# A nanobody against a Microgenomates DUF5659 protein

The target was a DUF5659 domain-containing protein from the Microgenomates group: MQNSDGESMKNIMPQEYKTKDLGESAALICKSARLLRLERQFDFFWFVFSDKKFCQKITDDYWYGELLVNAKSYQNALRTLKDRLFAQNQ

The starting binder was a nanobody of 118 residues: QVQLQESGGGLVQAGGSLRLSCAASAAGLTIDFMGWYRQAPGKERAAAAAAFIDGSILAADSVKGRFTISRDNAKNTVYLQMNSLKPEDTAVYYCAALRFGPAVRLYWGQGTQVTVSS

Predicted complex (target, then binder):
């Protein structure tokens, strides 16, 4: 583990992707991105996914309006996220 | 931006009923989720029931069949009909709301006390 200038930790630990957007999160799930957890920050939530580079490719397509997903898969992903939000402790 | 006002709590005997209301002051904003959480003495706050703007409903197993949630989207108001109340339902009941805009944001009401005496 290298400590010079403080950058070595990120080279060892997997990089995560965070988003506050429900729709983007559902799209990530549809493309098999791995949702790790929800993190609460004051009055909002982060959806935290593994593999930042993988997620960024998908989210770029999503925000440019180019991402294609199966409609039923997207509805199922939204339901999964809604269930997680309901169950999320205070 | 979003303020929640609960009402309808109080003291009731076991087997009785109460109806909680929660109105959101949102100035035309969409409220995607409105629900109820409760905190019994010495316990963590726990989910009870929620209604989403699309009509879907979630409820905890502990209240299924006894509590019914309904929602008036035009008034941004959610109702919790609590029947067959038990002493273990005694808790402060909090209204919660989520907006799904650019970020999922959480809003809480002040809570209303429900006390069920045996």
């Amino acid at each position: 583990m290298q400590n010079s200038d403080g950058e070595s930790m990120k080279n060892i630990m997997p990089q995560e992707y965070k988003t506050k957007d429900l729709g983007e999160s559902a799209a990530l799930i549809c493309k098999s991105a791995r949702l790790l957890r929800l993190e609460r920050q004051f009055d909002f939530f982060w959806f935290v996914f593994s593999d930042k580079k993988f997620c960024q490719k998908i989210t770029d397509d999503y925000w440019y309006g180019e991402l294609l997903v199966n409609a039923k898969s997207y509805q199922n992903a939204l339901r999964t996220l809604k269930d997680r939000l309901f169950a999320q402790n205070q | 931006q979003v303020q929640l006002q609960e009402s309808g709590g109080g003291l009731v005997q076991a087997g009785g009923s109460l109806r909680l209301s929660c109105a959101a002051s949102a100035a035309g904003l969409t409220i995607d989720f409105m629900g109820w959480y409760r905190q019994a003495p010495g316990k963590e706050r726990a989910a009870a029931a929620a209604a989403f703007i699309d009509g879907s409903i979630l409820a905890a197993d502990s209240v299924k069949g006894r509590f019914t949630i309904s929602r008036d989207n035009a008034k941004n108001t959610v109702y919790l009909q609590m029947n067959s109340l038990k002493p273990e339902d005694t808790a402060v009941y909090y209204c919660a709301a989520l907006r799904f805009g650019p970020a999922v944001r959480l809003y809480w009401g002040q809570g209303t006390q429900v006390t069920v005496s045996s």

On the target, the site combined a helix bearing K82, L85 and F86, strands bearing R40, F45 and F47, and neighboring loops. The binder surrounded F86 with CDR1, CDR2 and framework residues, while CDR3 ran along the strand edge. Numbering is sequential along each chain, not an antibody scheme, and every swap is in the binder. All structures and binding outcomes were computed, and none was measured.

## The CDR3 loop and the helix face

The first mutant carried P102K, at a CDR3 proline that only grazed target K20 and D21. Modeling suggested a large gain in affinity, and it became the current lead. The lysine was just as peripheral, while binder V104 traded a backbone hydrogen bond to target K20 for packing on target F45. These contacts hardly explained the gain; removing proline may have relaxed the loop.

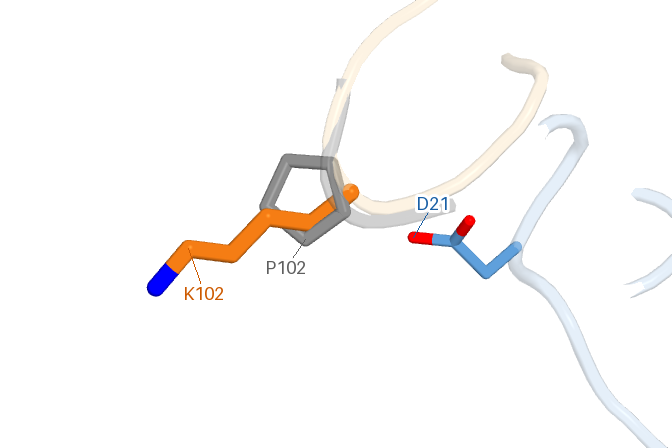
P102K beside target D21, with the old side chain gray, the new one orange and target residues blue. Dashes in these pictures mark polar contacts in a single prediction; the description keeps to bonds found in a majority of the models.

L58E and F100L came together, replacing a CDR2 leucine on target F86 and a CDR3 ring on target L22, K82 and L85. The predicted result was a large loss in affinity. No reliable bound arrangement emerged. A carboxylate near acidic target D83, a smaller side chain at 100, or both could have been responsible.

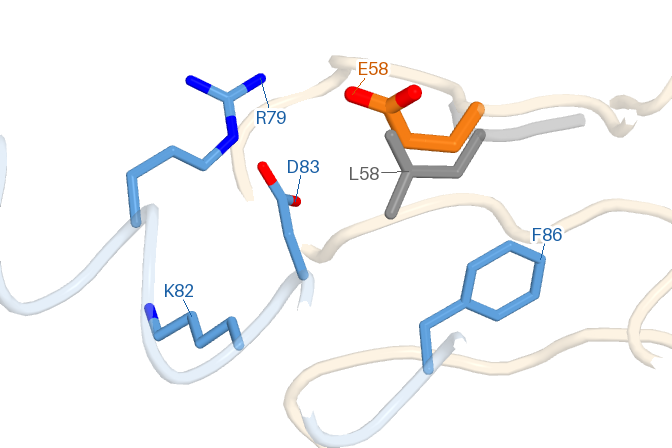
L58E with target R79, K82, D83 and F86.

K102R and A103R changed the peripheral lysine and an alanine resting on target K20. With both in place, the binder was predicted to underperform the current lead. Binder R103 reached target F44 but put a positive charge close to target K20, so repulsion was a plausible cause.

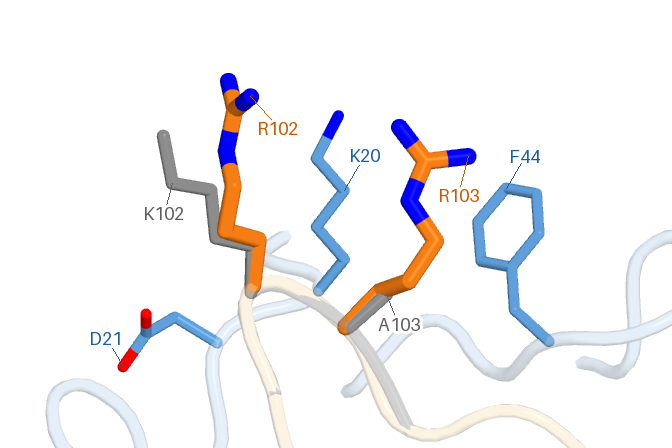
A103R and K102R with target K20, D21 and F44.

F52W enlarged a CDR2 ring lying against target K82. Computed against the current lead, the outcome was flat for binding, and the swap was dropped. The tryptophan also reached target L85, but binder F100 lost that contact, suggesting that one ring merely took over from another.

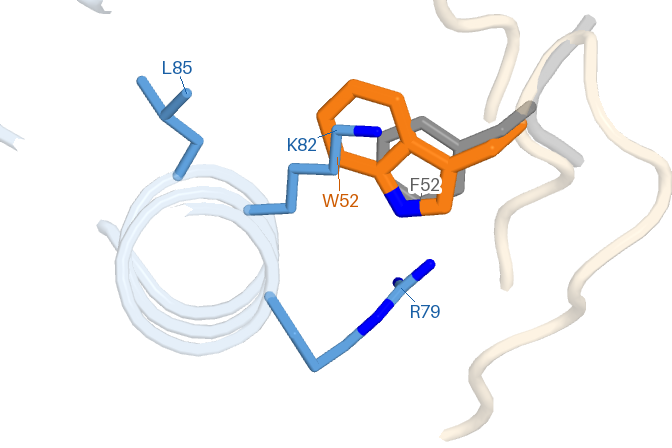
F52W with target R79, K82 and L85.

L58I and L98P altered the leucines touching target F86 and L85, respectively. Modeling suggested that the binder retained its affinity, and neither swap was kept. The isoleucine added target D83, while the proline nearly lost target L85. Binder F33 now reached L85 and binder D32 formed a salt bridge with target K82, perhaps in compensation.

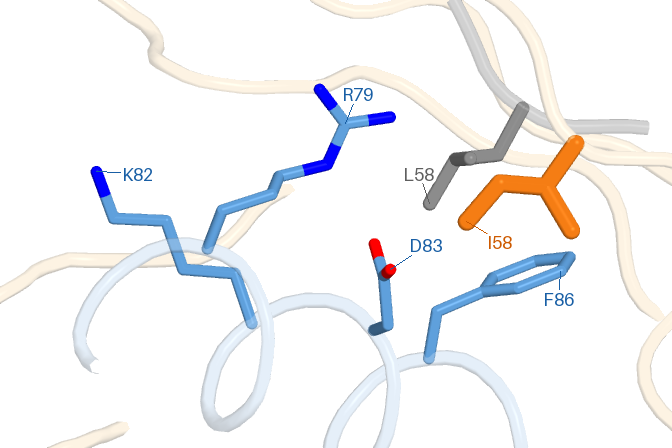
L58I with target R79, K82, D83 and F86.

F100Y added a hydroxyl to the ring nestled among target L22, K82 and L85. This mutant showed a large predicted loss in affinity. The complex could no longer be placed with confidence. The likely reason was a snug, nonpolar niche with neither room nor a hydrogen-bond partner for the hydroxyl.

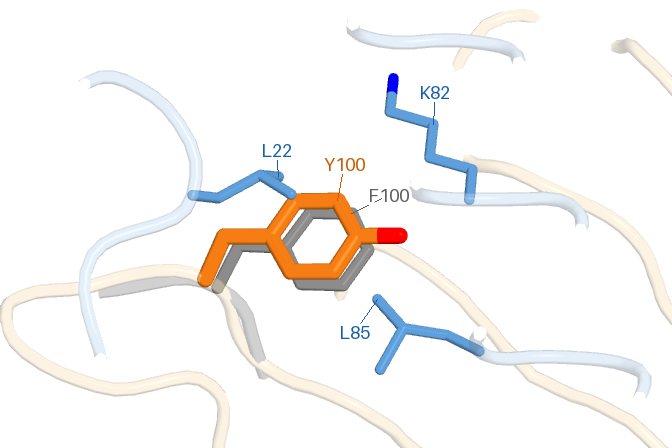
F100Y with target L22, K82 and L85.

## Around target L85 and F86

The next mutant combined F33M and L58M, both at residues touching target F86, with L98F, at the leucine on target L85. It was predicted to outperform the current lead and replaced it. Binder M58 spread across target K82, D83 and F86, and binder F98 bridged target F45 and L85, although M33 only brushed F86. Binder L106 also gained a backbone hydrogen bond to target R40. Broader nonpolar coverage probably helped, but no single swap could be credited.

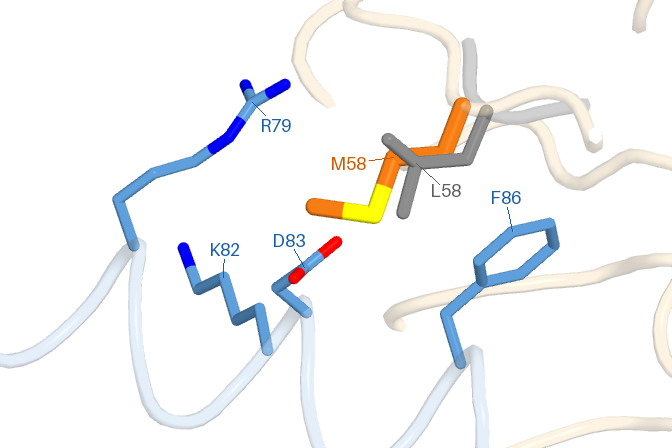
L58M with target R79, K82, D83 and F86.

A59Y, F98K and L106H replaced an alanine at the fringe of target F86, the ring on target F45 and L85, and a leucine on target R40 and F45. The computed outcome was strongly negative for binding. The tyrosine stayed marginal, the lysine lost F45, and the histidine lost R40, hydrogen bond included. Putting polar groups on this largely hydrophobic patch may have been costly.

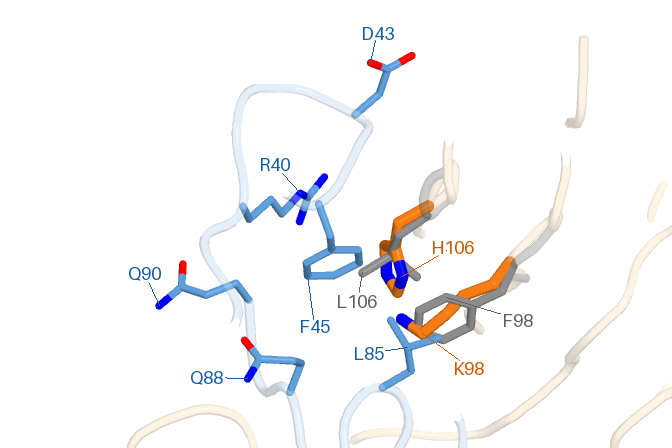
L106H and F98K with target R40, D43, F45, L85, Q88 and Q90.

A50L, M58A and F98W changed an alanine on target F86, the methionine spanning the helix, and the ring on target F45 and L85. Modeling suggested a large loss of affinity. Binder L50 and W98 kept their partners, but A58 gave up target K82, D83 and F86, and binder L106 parted from target R40. Uncovering the helix was one likely cost; crowding by the larger side chains was another possibility.

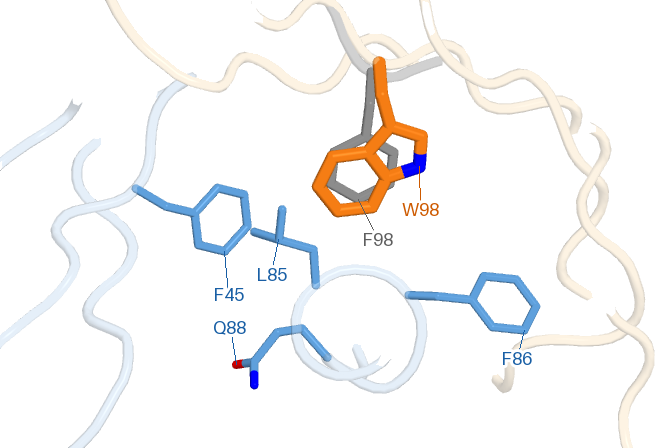
F98W with target F45, L85, F86 and Q88.

## The strand edge, the tail and target K82

L106K replaced the leucine that lay on target R40 and F45 and made backbone hydrogen bonds to R40 and D43. No change in affinity was predicted, so the current lead stood. The lysine kept those bonds and added others to the backbone of target Q88 and Q90. However, packing on R40 disappeared and binder F98 left target F45, so gains and losses may have cancelled.

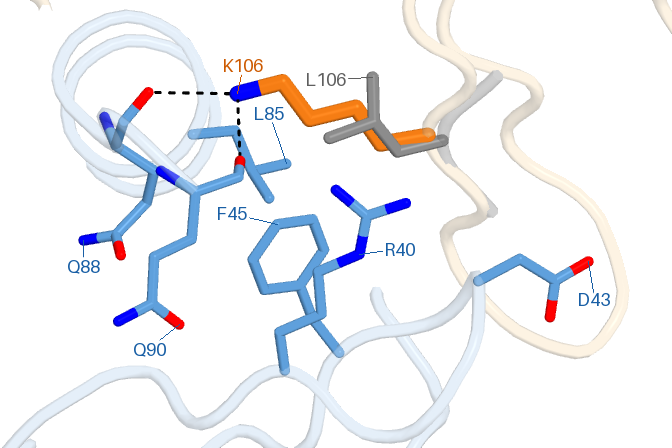
L106K with target R40, D43, F45, L85, Q88 and Q90.

I57K, R105N and L106F altered a CDR2 residue with no stable contact, the arginine salt-bridged to target D43, and the same leucine. With these in place, the binder fell behind the current lead in predicted affinity. Binder K57 found no partner, N105 exchanged the salt bridge for a hydrogen bond to D43's backbone, and F106 packed more widely but lost the bond to target R40. The missing polar links may have outweighed the extra packing.

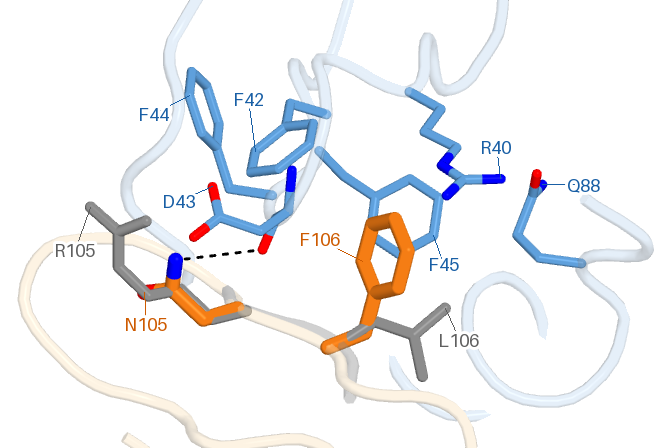
L106F and R105N with target R40, F42, D43, F44, F45 and Q88.

F52L, at the ring against target K82, was then paired with L106K, at the leucine on target R40 and F45. The computed outcome was positive for binding, and this mutant became the current lead. Binder L52 still touched K82, and K106 again bonded to the target's tail. Since L106K alone had been neutral, the gain apparently required F52L, by itself or in cooperation with the lysine. The contacts did not show why.

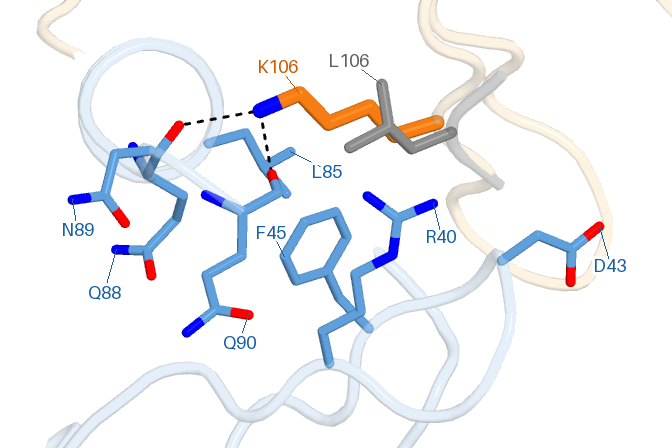
L106K with target R40, D43, F45, L85, Q88, N89 and Q90.

F100Q and R105L replaced the ring on target L22 and K82 and the arginine paired with target D43. Modeling suggested a sharp drop in affinity. The glutamine kept only L22, binder L52 also slipped off K82, and the leucine touched target D43 and F44 without a salt bridge. Either swap could have hurt, as every earlier mutant altering either position had also fared worse.

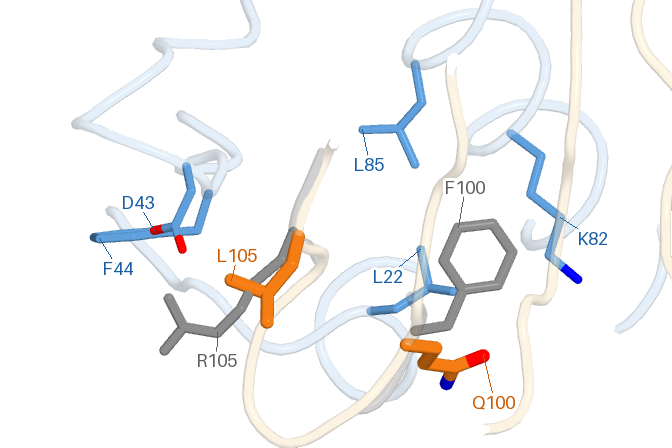
R105L and F100Q with target L22, D43, F44, K82 and L85.

## The CDR2 rim near target R79

S56P changed a serine that scarcely reached target R79. Predicted affinity was unchanged, and the swap was set aside. The proline was equally distant, suggesting that this position contributed little.

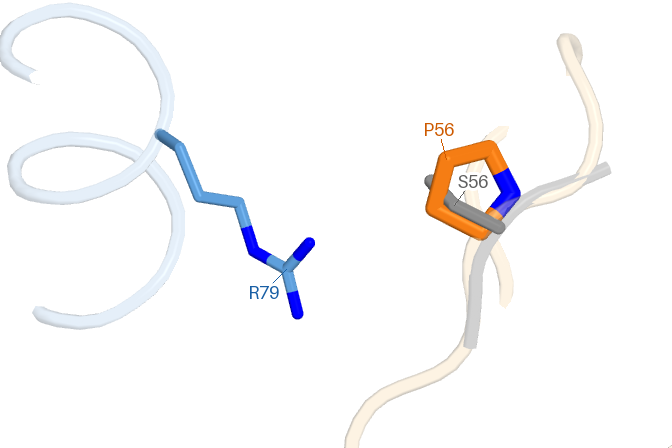
S56P beside target R79.

S56K and I57P changed that serine and its neighbor, whose backbone hydrogen-bonded to target R79. In the model this mutant matched the current lead without replacing it. The lysine stayed marginal and the proline preserved the bond, as expected of a contact that did not use the side chain.

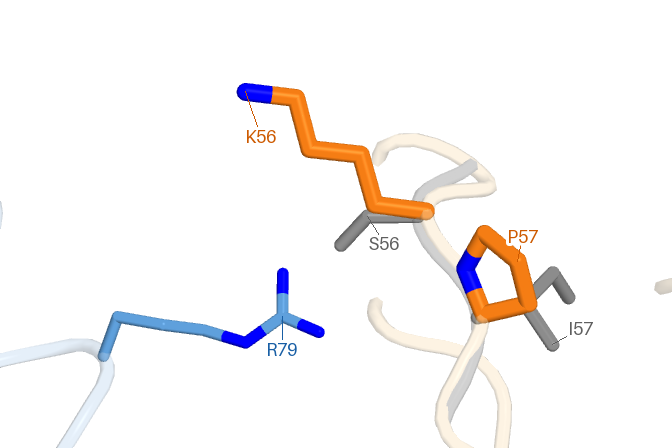
I57P and S56K beside target R79.

S56Y, G101H and K102Y replaced the same serine, a CDR3 glycine with no lasting contact, and the lysine skirting target K20 and D21. The computed outcome was negative for binding. Binder Y56 now lay against target R79 and F100 regained target L85, while H101 and Y102 made no firm contact. The contacts left the loss unexplained, though removing glycine may have strained the loop.

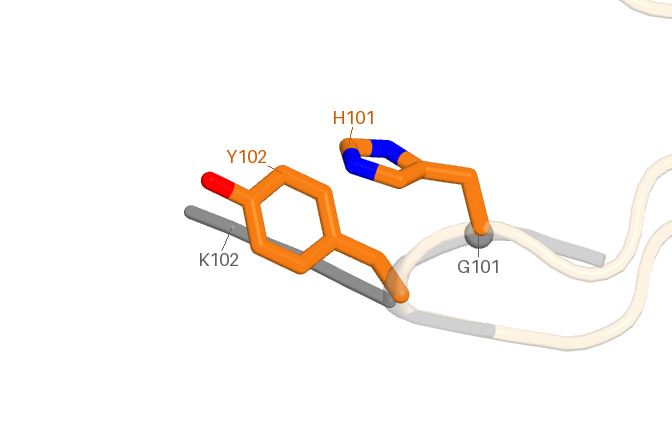
K102Y and G101H, with no target residue close enough to be drawn.

## What the target wants

The best design carried F33M, F52L, L58M, L98F, P102K and L106K. Its interface was modelled with confidence, and its predicted binding was far better than the starting nanobody's: QVQLQESGGGLVQAGGSLRLSCAASAAGLTIDMMGWYRQAPGKERAAAAAALIDGSIMAADSVKGRFTISRDNAKNTVYLQMNSLKPEDTAVYYCAAFRFGKAVRKYWGQGTQVTVSS

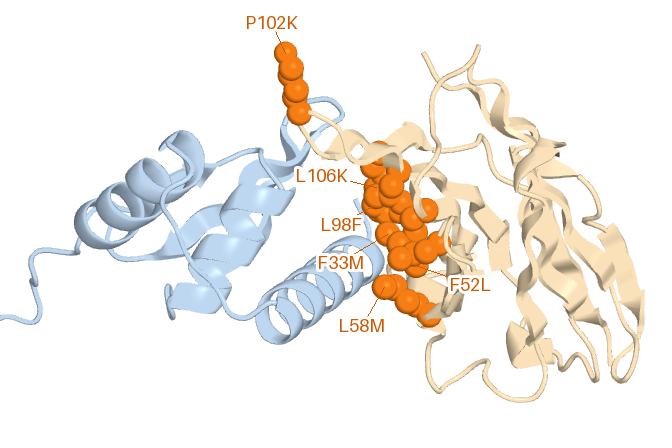
The whole final complex, with the target pale blue, the binder pale orange and side chains that differ from the start as orange spheres.

The predictions favored nonpolar cover for the target's helix: binder M33, Y37, A47, A50 and M58 around F86, leucine at 52 against K82, and phenylalanine at 98 on L85. The clearest requirement was phenylalanine at 100, against target L22 and K82, where even tyrosine was poorly tolerated.

Along the strand edge, they favored backbone pairing through binder 104 and 106, arginine at 105 for target D43, and leucine or lysine at 106, with lysine reaching the tail. Lysine was preferred to proline at 102, while 56 and 57 were permissive.

Tyrosine at 100 was the one swap shown on its own to lower predicted affinity. On the weaker evidence of combined swaps, the predictions also argued against acidic or tiny side chains at 58, a charge at 98, arginine at 103 near target K20, and giving up the salt bridge at 105.